The target is the Hpt domain-containing protein from Microbacterium, or possibly one domain of it.

Target sequence: MSSSVISESEPHLTVDPQRLERLCADLDGDTEAVTGFISAFVRMWPARLDRVRGAVHRNDVEAILDSALSIRSSSGMIGAAQLGAVAVDVERCGRRGDVTGAHALIPRLSTAGSATVTVLSEMLVAGRY

Starting binder sequence: MTLEEEIEEAEAILRILRRGNAALVEAIEEVIEIIDGKPNGEASEALRALEAANDKTWELYIRVRRRLRRLRREAA

Predicted structure:
Amino acid sequence: MSSSVISESEPHLTVDPQRLERLCADLDGDTEAVTGFISAFVRMWPARLDRVRGAVHRNDVEAILDSALSIRSSSGMIGAAQLGAVAVDVERCGRRGDVTGAHALIPRLSTAGSATVTVLSEMLVAGRY
Amino acid sequence: MTLEEEIEEAEAILRILRRGNAALVEAIEEVIEIIDGKPNGEASEALRALEAANDKTWELYIRVRRRLRRLRREAA
Repeated sequence: MSSSVISESEPHLTVDPQRLERLCADLDGDTEAVTGFISAFVRMWPARLDRVRGAVHRNDVEAILDSALSIRSSSGMIGAAQLGAVAVDVERCGRRGDVTGAHALIPRLSTAGSATVTVLSEMLVAGRY
Repeated sequence: MTLEEEIEEAEAILRILRRGNAALVEAIEEVIEIIDGKPNGEASEALRALEAANDKTWELYIRVRRRLRRLRREAA
């Protein structure tokens, strides 16, 4: 009983399938729209990460905040809870002007984003969306 | 405005947003190909603007979709 109650930590930490099903329901099962949203997220991720890196290199606190908010919002829509949590931490750094803290978070942001992109890309290949 | 007129308006808004979103995604993909080997200040700026528009368009689409579902339930 107790071992069957242990949640599957790996899939839930990267992309929550219930949130993705909710997105699909919100779009009335429009598979093409869902596929388009997922594909755009995957293709935009390298540029979004580079935007945070660039903002940090320029010491541009407002750009750090703006780029983190964009990542948090799109992550929330797709159910990327792990990536969203790191984006919240970068957002906090932006709010308090902590560029050094934001820089320290870049590896975590990169790792969470890559994991998210991997899961979403597998869904696209499988034709699930 | 009648309930049926609200439904028709929401449906029209969704069609417009869907068309706009498709165009934004296509433009984003084209800009990403331009950036792909080399940073470009204007292309990066264009991508940023298109991404912001795409994100807001999806947020609004979902909101209008939810309202349409409520309106259709009320009309049934």

Structures and binding effects in these notes are all inferred by computation; none has been observed in an experiment.

The first mutant carries three substitutions in the binder's second helix: D55N, I62V and R65H. Together they are predicted to boost binding, a plain gain, and this mutant becomes the parent sequence. The starting design has no confidently modelled pose, so there are no old contacts to compare. In the new model, Asn55 hydrogen-bonds to the target's Arg48, Val62 rests against Leu23, and His65 lies against Leu27 and Asp28. The mix of polar and nonpolar contacts looks suited to this surface, but the three effects cannot be separated.

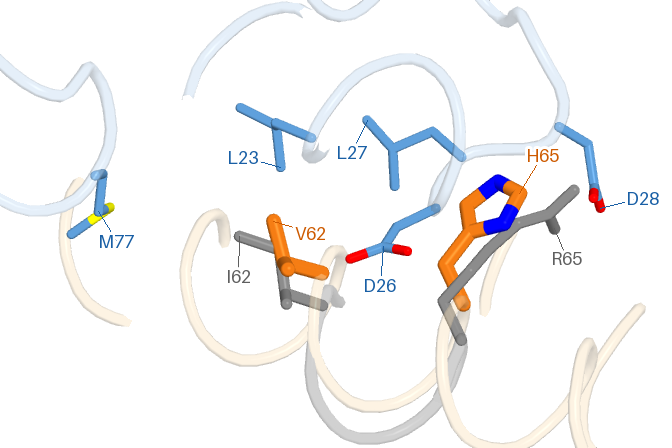
Close-up of R65H and I62V, old side chains gray and new ones orange, with target residues Leu23, Asp26, Leu27, Asp28 and Met77 in blue. In every panel, a dashed line is a polar contact in that particular model; the discussion ignores those that don't recur across predictions.

Next comes E51K, a single substitution in helix 2. It is predicted to diminish binding severely, and the parent sequence stays. In the parent, the binder's Glu51 forms a salt bridge with the target's Arg51 and also contacts Met44 and Arg48. With lysine there, the model no longer settles on a trustworthy pose. The likely reason is charge: lysine would face two arginines with a positive charge of its own.

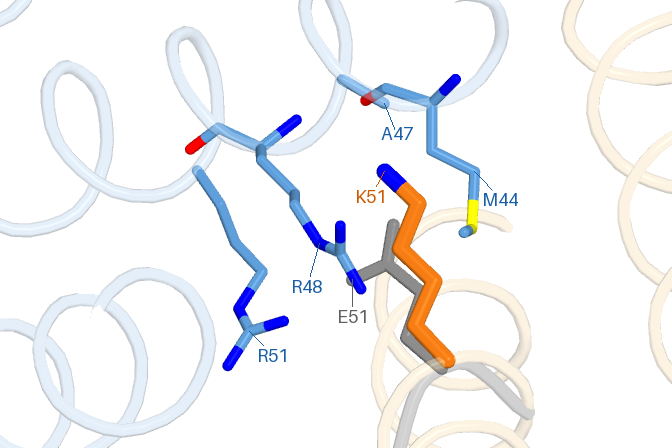
Close-up of E51K, laid onto the parent's pose, with target residues Met44, Ala47, Arg48 and Arg51.

R48E and H65L, both in helix 2, are tried together. The modelled interaction gets weaker, and the pair is not carried forward. Before the change, the binder's Arg48 lies against the target's Arg51 despite their like charges, while His65 touches Leu27 and Asp28. Afterwards neither new side chain has a reliable placement. Glutamate should suit Arg51 better by charge, so the contacts do not explain the loss, and the pair leaves open which substitution is responsible.

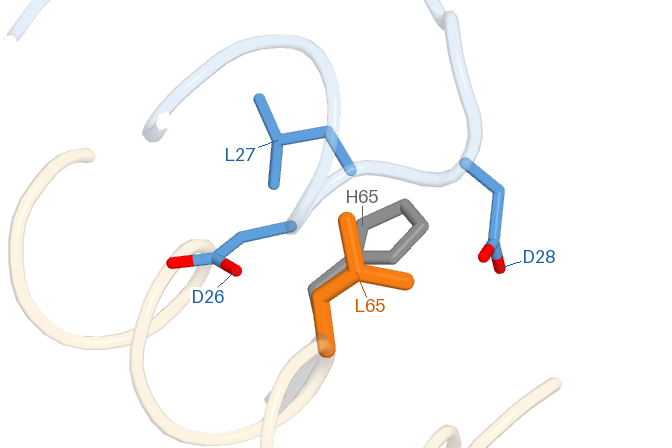
Close-up of H65L, laid onto the parent's pose, with target residues Asp26, Leu27 and Asp28.

D36E sits near the end of helix 1. This mutant is predicted to boost binding plainly, and it is the new parent sequence. Asp36 makes no lasting contact with the target, whereas Glu36 forms a salt bridge with Arg43. Both residues are acidic, but glutamate is longer, which probably lets it reach the arginine.

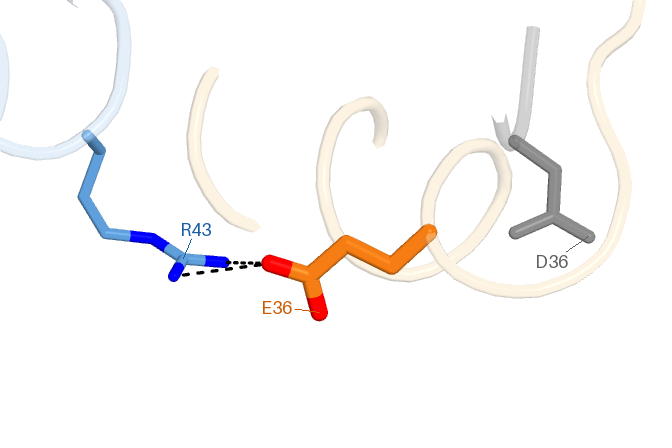
Close-up of D36E, with target residue Arg43.

Toward the far end of helix 2, R69M replaces a charged side chain with an uncharged one. A large drop in predicted binding follows, so the parent sequence is kept. Arg69 pairs with Asp26 in a salt bridge and lies against it; in the mutant, no dependable pose remains. Methionine has no charge to offer Asp26, which plausibly accounts for the drop.

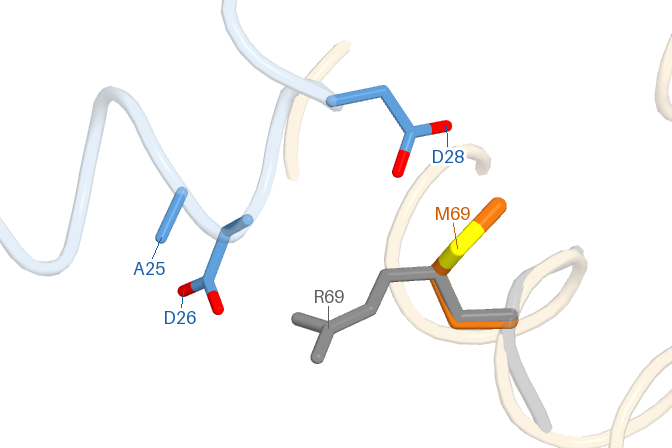
Close-up of R69M, laid onto the parent's pose, with target residues Ala25, Asp26 and Asp28.

N54L and N55D change two neighbours in helix 2, the second restoring the starting residue. The modelled interaction gets much stronger, and the double mutant becomes the parent sequence. Position 54 touches Phe37 both before and after, but now with a nonpolar side chain. At position 55, a hydrogen bond to the target's Arg48 gives way to a salt bridge. A contact between the binder's Arg18 and Asp30 disappears. Leucine against phenylalanine and aspartate against arginine are both sensible pairings, though the gain belongs to the pair and cannot be divided.

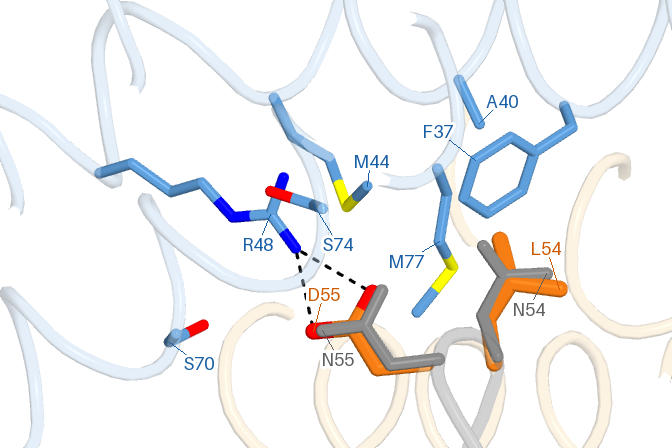
Close-up of N55D and N54L, with target residues Phe37, Ala40, Met44, Arg48, Ser70, Ser74 and Met77.

E51S and Y61I, again in helix 2, form the next mutant. It is predicted to diminish binding by a wide margin, leaving the parent sequence in place. There, the binder's Glu51 forms salt bridges with the target's Arg48 and Arg51 and touches Met44, while Tyr61 lies on Leu27 and hydrogen-bonds to Asp30. The mutant gives no pose firm enough to read. Serine lacks the acidic charge and isoleucine lacks the hydroxyl, so either loss, or both, could matter.

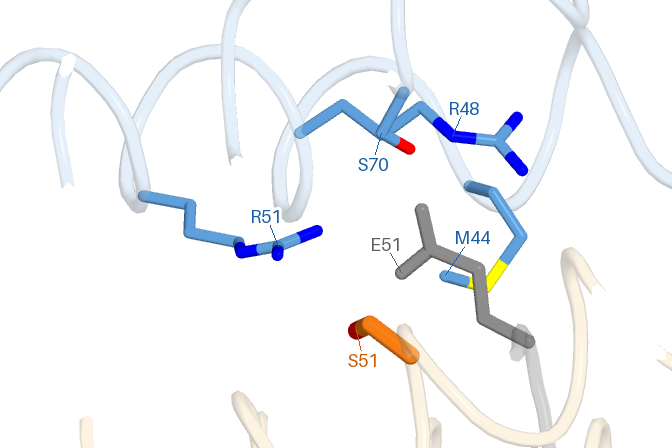
Close-up of E51S, with target residues Met44, Arg48, Arg51 and Ser70.

R69E returns to position 69, this time reversing the charge. Predicted binding falls sharply once more, and the substitution is dropped. Arg69's salt bridge with Asp26 is gone, and Glu69 instead sits close to Asp28, another acidic residue. Repulsion between like charges is the probable cause.

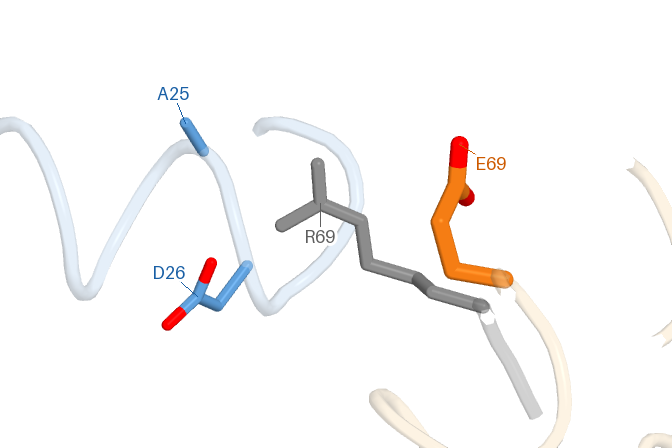
Close-up of R69E, with target residues Ala25 and Asp26.

I32V in helix 1 is combined with W58F in helix 2. The mutant is predicted to boost binding, a plain improvement, and becomes the parent sequence. Ile32 touches Arg43 and Met44; the smaller Val32 keeps only Arg43. Trp58 lies among Leu27, Ala33, Val34, Phe37 and Met77, while Phe58 keeps Leu27, Ala33 and Phe37 and adds Leu23. Elsewhere, the binder's Ile28 gains Ala40 and its Leu47 gains Met44. Slimmer side chains may let the helices settle better on this nonpolar surface, but the two substitutions are not tested apart.

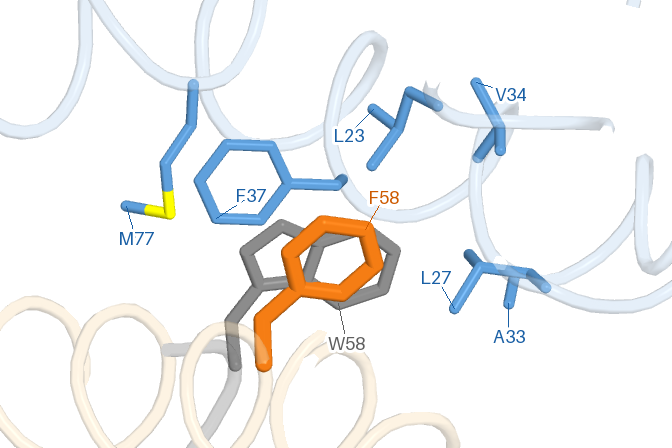
Close-up of W58F, with target residues Leu23, Leu27, Ala33, Val34, Phe37 and Met77.

E8R in helix 1 joins R48E and D55N in helix 2. Predicted binding hardly moves, and the parent sequence stands. Position 8 has no stable target contact with either residue. Glu48 still lies against the target's Arg51, now without the clash of like charges. Asp55 gives up its salt bridge with the target's Arg48, and Asn55 only grazes that residue, Phe37, Ser70, Ser74 and Met77. A charge improvement at 48 may offset a loss at 55, though the combination cannot prove it.

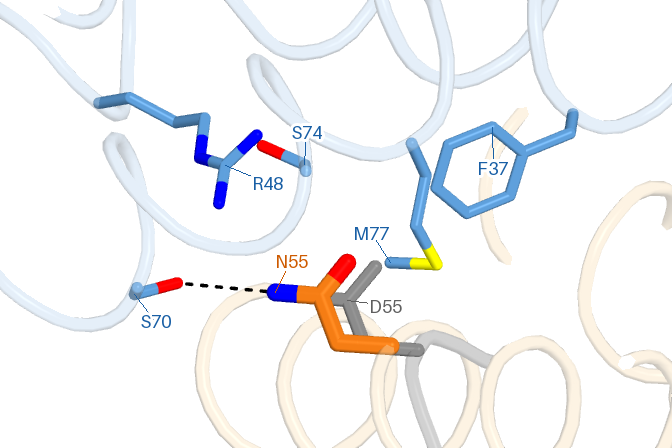
Close-up of D55N, with target residues Phe37, Arg48, Ser70, Ser74 and Met77.

R66L, in helix 2, is tested alone. The modelled interaction is about as strong as before, and the substitution is not adopted. Arg66 forms a salt bridge with Asp26 and lies against it; Leu66 keeps the contact but not the charge pairing. Arg69 also pairs with Asp26 in the parent, which may be why this loss costs so little.

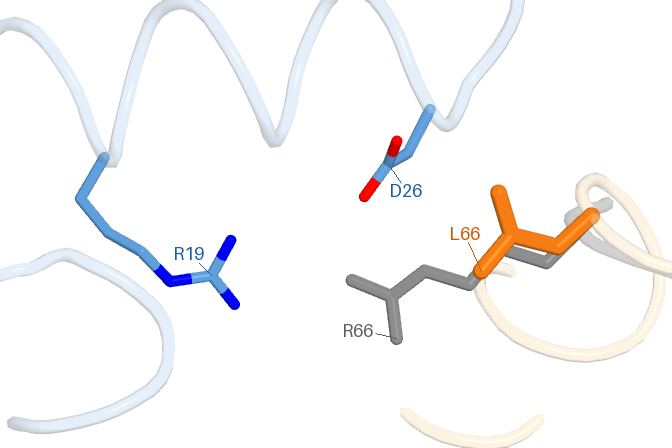
Close-up of R66L, with target residues Arg19 and Asp26.

A27G in helix 1 is paired with D55N in helix 2. No meaningful change in binding is predicted, so the parent sequence remains. Neither alanine nor glycine at position 27 holds a steady contact with the target. Asn55 loses the salt bridge with the target's Arg48 but hydrogen-bonds to Ser70 and keeps its contact with Met77. That new polar contact may partly make up for the lost charge pairing.

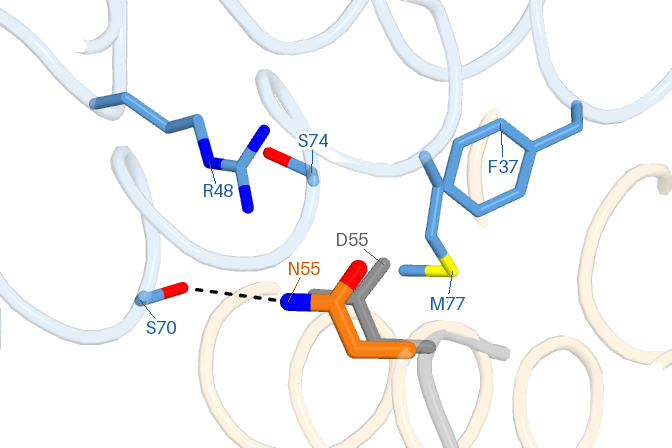
Close-up of D55N, with target residues Phe37, Arg48, Ser70, Ser74 and Met77.

R48E and R69K are made together in helix 2. The mutant is predicted to bind about as well as its parent, which is retained. Glu48 replaces a like-charge encounter with a salt bridge to the target's Arg51, while the binder's Glu51 loses a hydrogen bond to Ser70. Lys69 keeps the hydrogen bond to the backbone of Ala25 and stays against Asp26, although the salt bridge is no longer seen. Keeping a positive charge at 69 probably helps preserve this end of the interface.

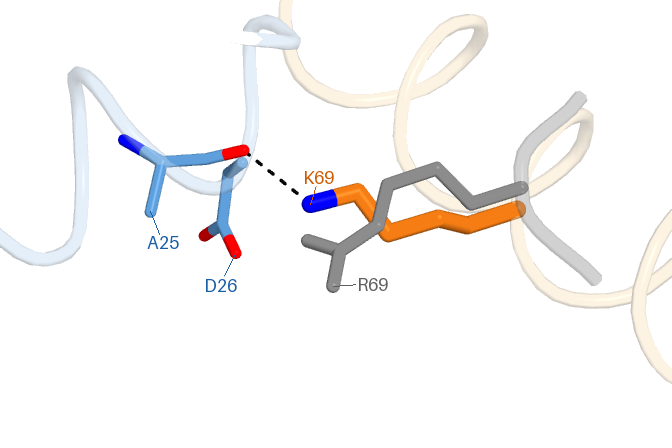
Close-up of R69K, with target residues Ala25 and Asp26.

A52K places a long, charged side chain in helix 2. It leaves predicted binding practically level, and the parent sequence goes on unchanged. Ala52 has no steady partner on the target, and Lys52 makes only a marginal contact with Asp66. The charges are opposite, but so slight a contact would be expected to add little.

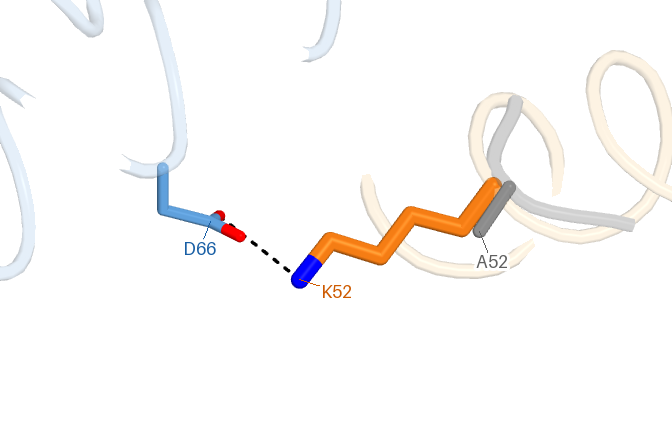
Close-up of A52K, with target residue Asp66.

L47K, L54R and E59Y alter three positions in helix 2. The modelled interaction gets far weaker, and the parent sequence is kept. Lys47 loses Leu47's contact with Met44, and Arg54 merely brushes Phe37, where Leu54 had rested firmly. Tyr59 does gain contacts with Phe37, Ser73 and Met77, plus a hydrogen bond to the backbone of Ser74. The binder also shifts: Val62 picks up Met77, but Val25 loses Gly36 and Ile28 loses Ala40 and Met44. Putting two charged residues where nonpolar ones had been is a likely source of the damage, though the three substitutions remain entangled.

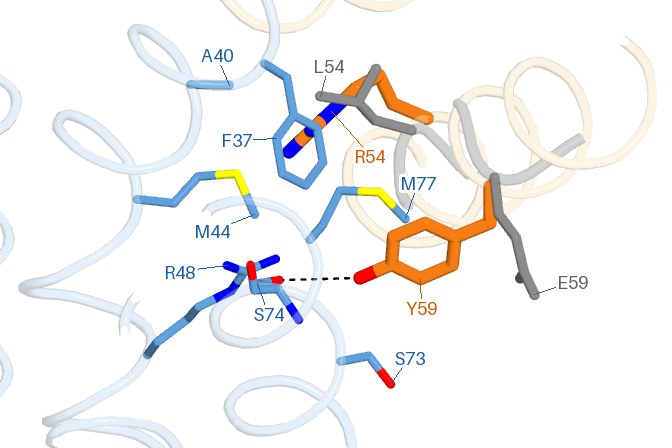
Close-up of E59Y and L54R, with target residues Phe37, Ala40, Met44, Arg48, Ser73, Ser74 and Met77.

R48E and R66L are combined in helix 2. Binding is predicted to stay at the parent's level, and the parent sequence is not replaced. Glu48 again forms a salt bridge with the target's Arg51, and the binder's Glu51 again loses its hydrogen bond to Ser70. Leu66 still touches Asp26 but has no salt bridge with it. The gained and lost polar contacts may roughly cancel.

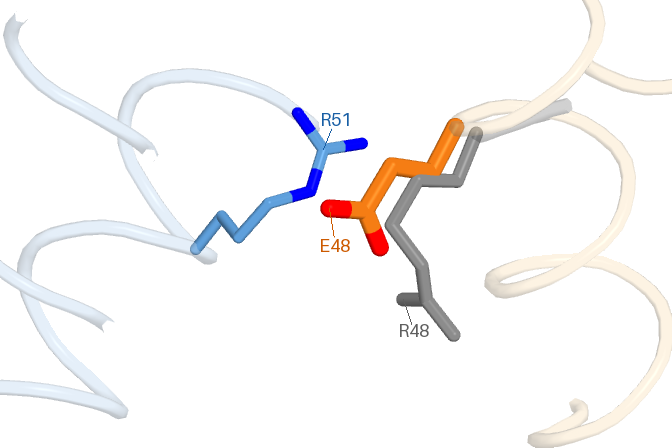
Close-up of R48E, with target residue Arg51.

The best design overall is the mutant that introduced I32V and W58F, built on the earlier accepted substitutions. It is predicted to bind far better than the starting design, and its modelled interface is confident.

Final binder sequence: MTLEEEIEEAEAILRILRRGNAALVEAIEEVVEIIEGKPNGEASEALRALEAALDKTFELYVRVHRRLRRLRREAA

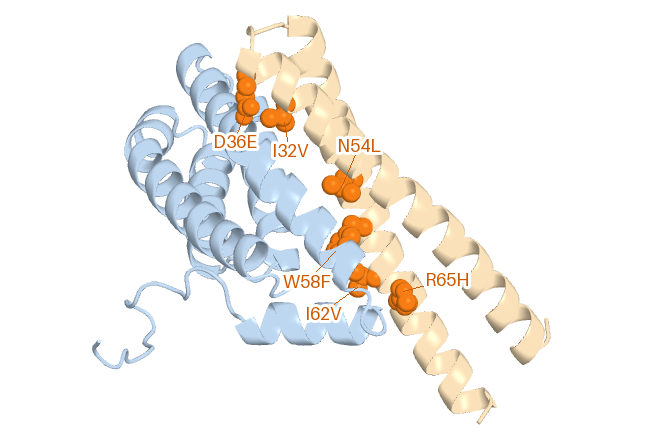
The whole final complex, target pale blue and binder pale orange, with the side chains that differ from the start shown as orange spheres.

The predictions favor a binder that matches three kinds of surface on this target. The first is a basic patch, Arg43, Arg48 and Arg51, which calls for acidic side chains. Glu36 is the clearest case, since D36E alone brings a gain. Glu51 matters strongly: lysine there is very costly by itself, and serine fails alongside Y61I. Asp55 pairs with Arg48, yet asparagine is tolerated in two combinations, so its charge seems helpful rather than essential. At position 48, glutamate looks better matched to Arg51 than arginine does, but no mutant containing it is predicted to improve binding.

The second is a nonpolar surface around Leu23, Leu27, Ala33, Phe37 and Met44. It favors Leu47, Leu54, Phe58 and Val62, with Val25 and Ile28 adding contacts from helix 1. Charged residues at 47 and 54 are best avoided, though that warning comes from one triple mutant. Tyr61 adds both a nonpolar contact with Leu27 and a hydrogen bond to Asp30; its replacement was tested only together with E51S.

The third is the acidic spot at Asp26, which needs a positive charge at position 69. Methionine and glutamate there are each very costly alone, while lysine is tolerated alongside R48E. Arg66 also pairs with Asp26, but leucine can replace it with little predicted effect. Position 52 offers little to gain from a lysine, and the changes tried at 8 and 27, seen only in combinations, bring no improvement either.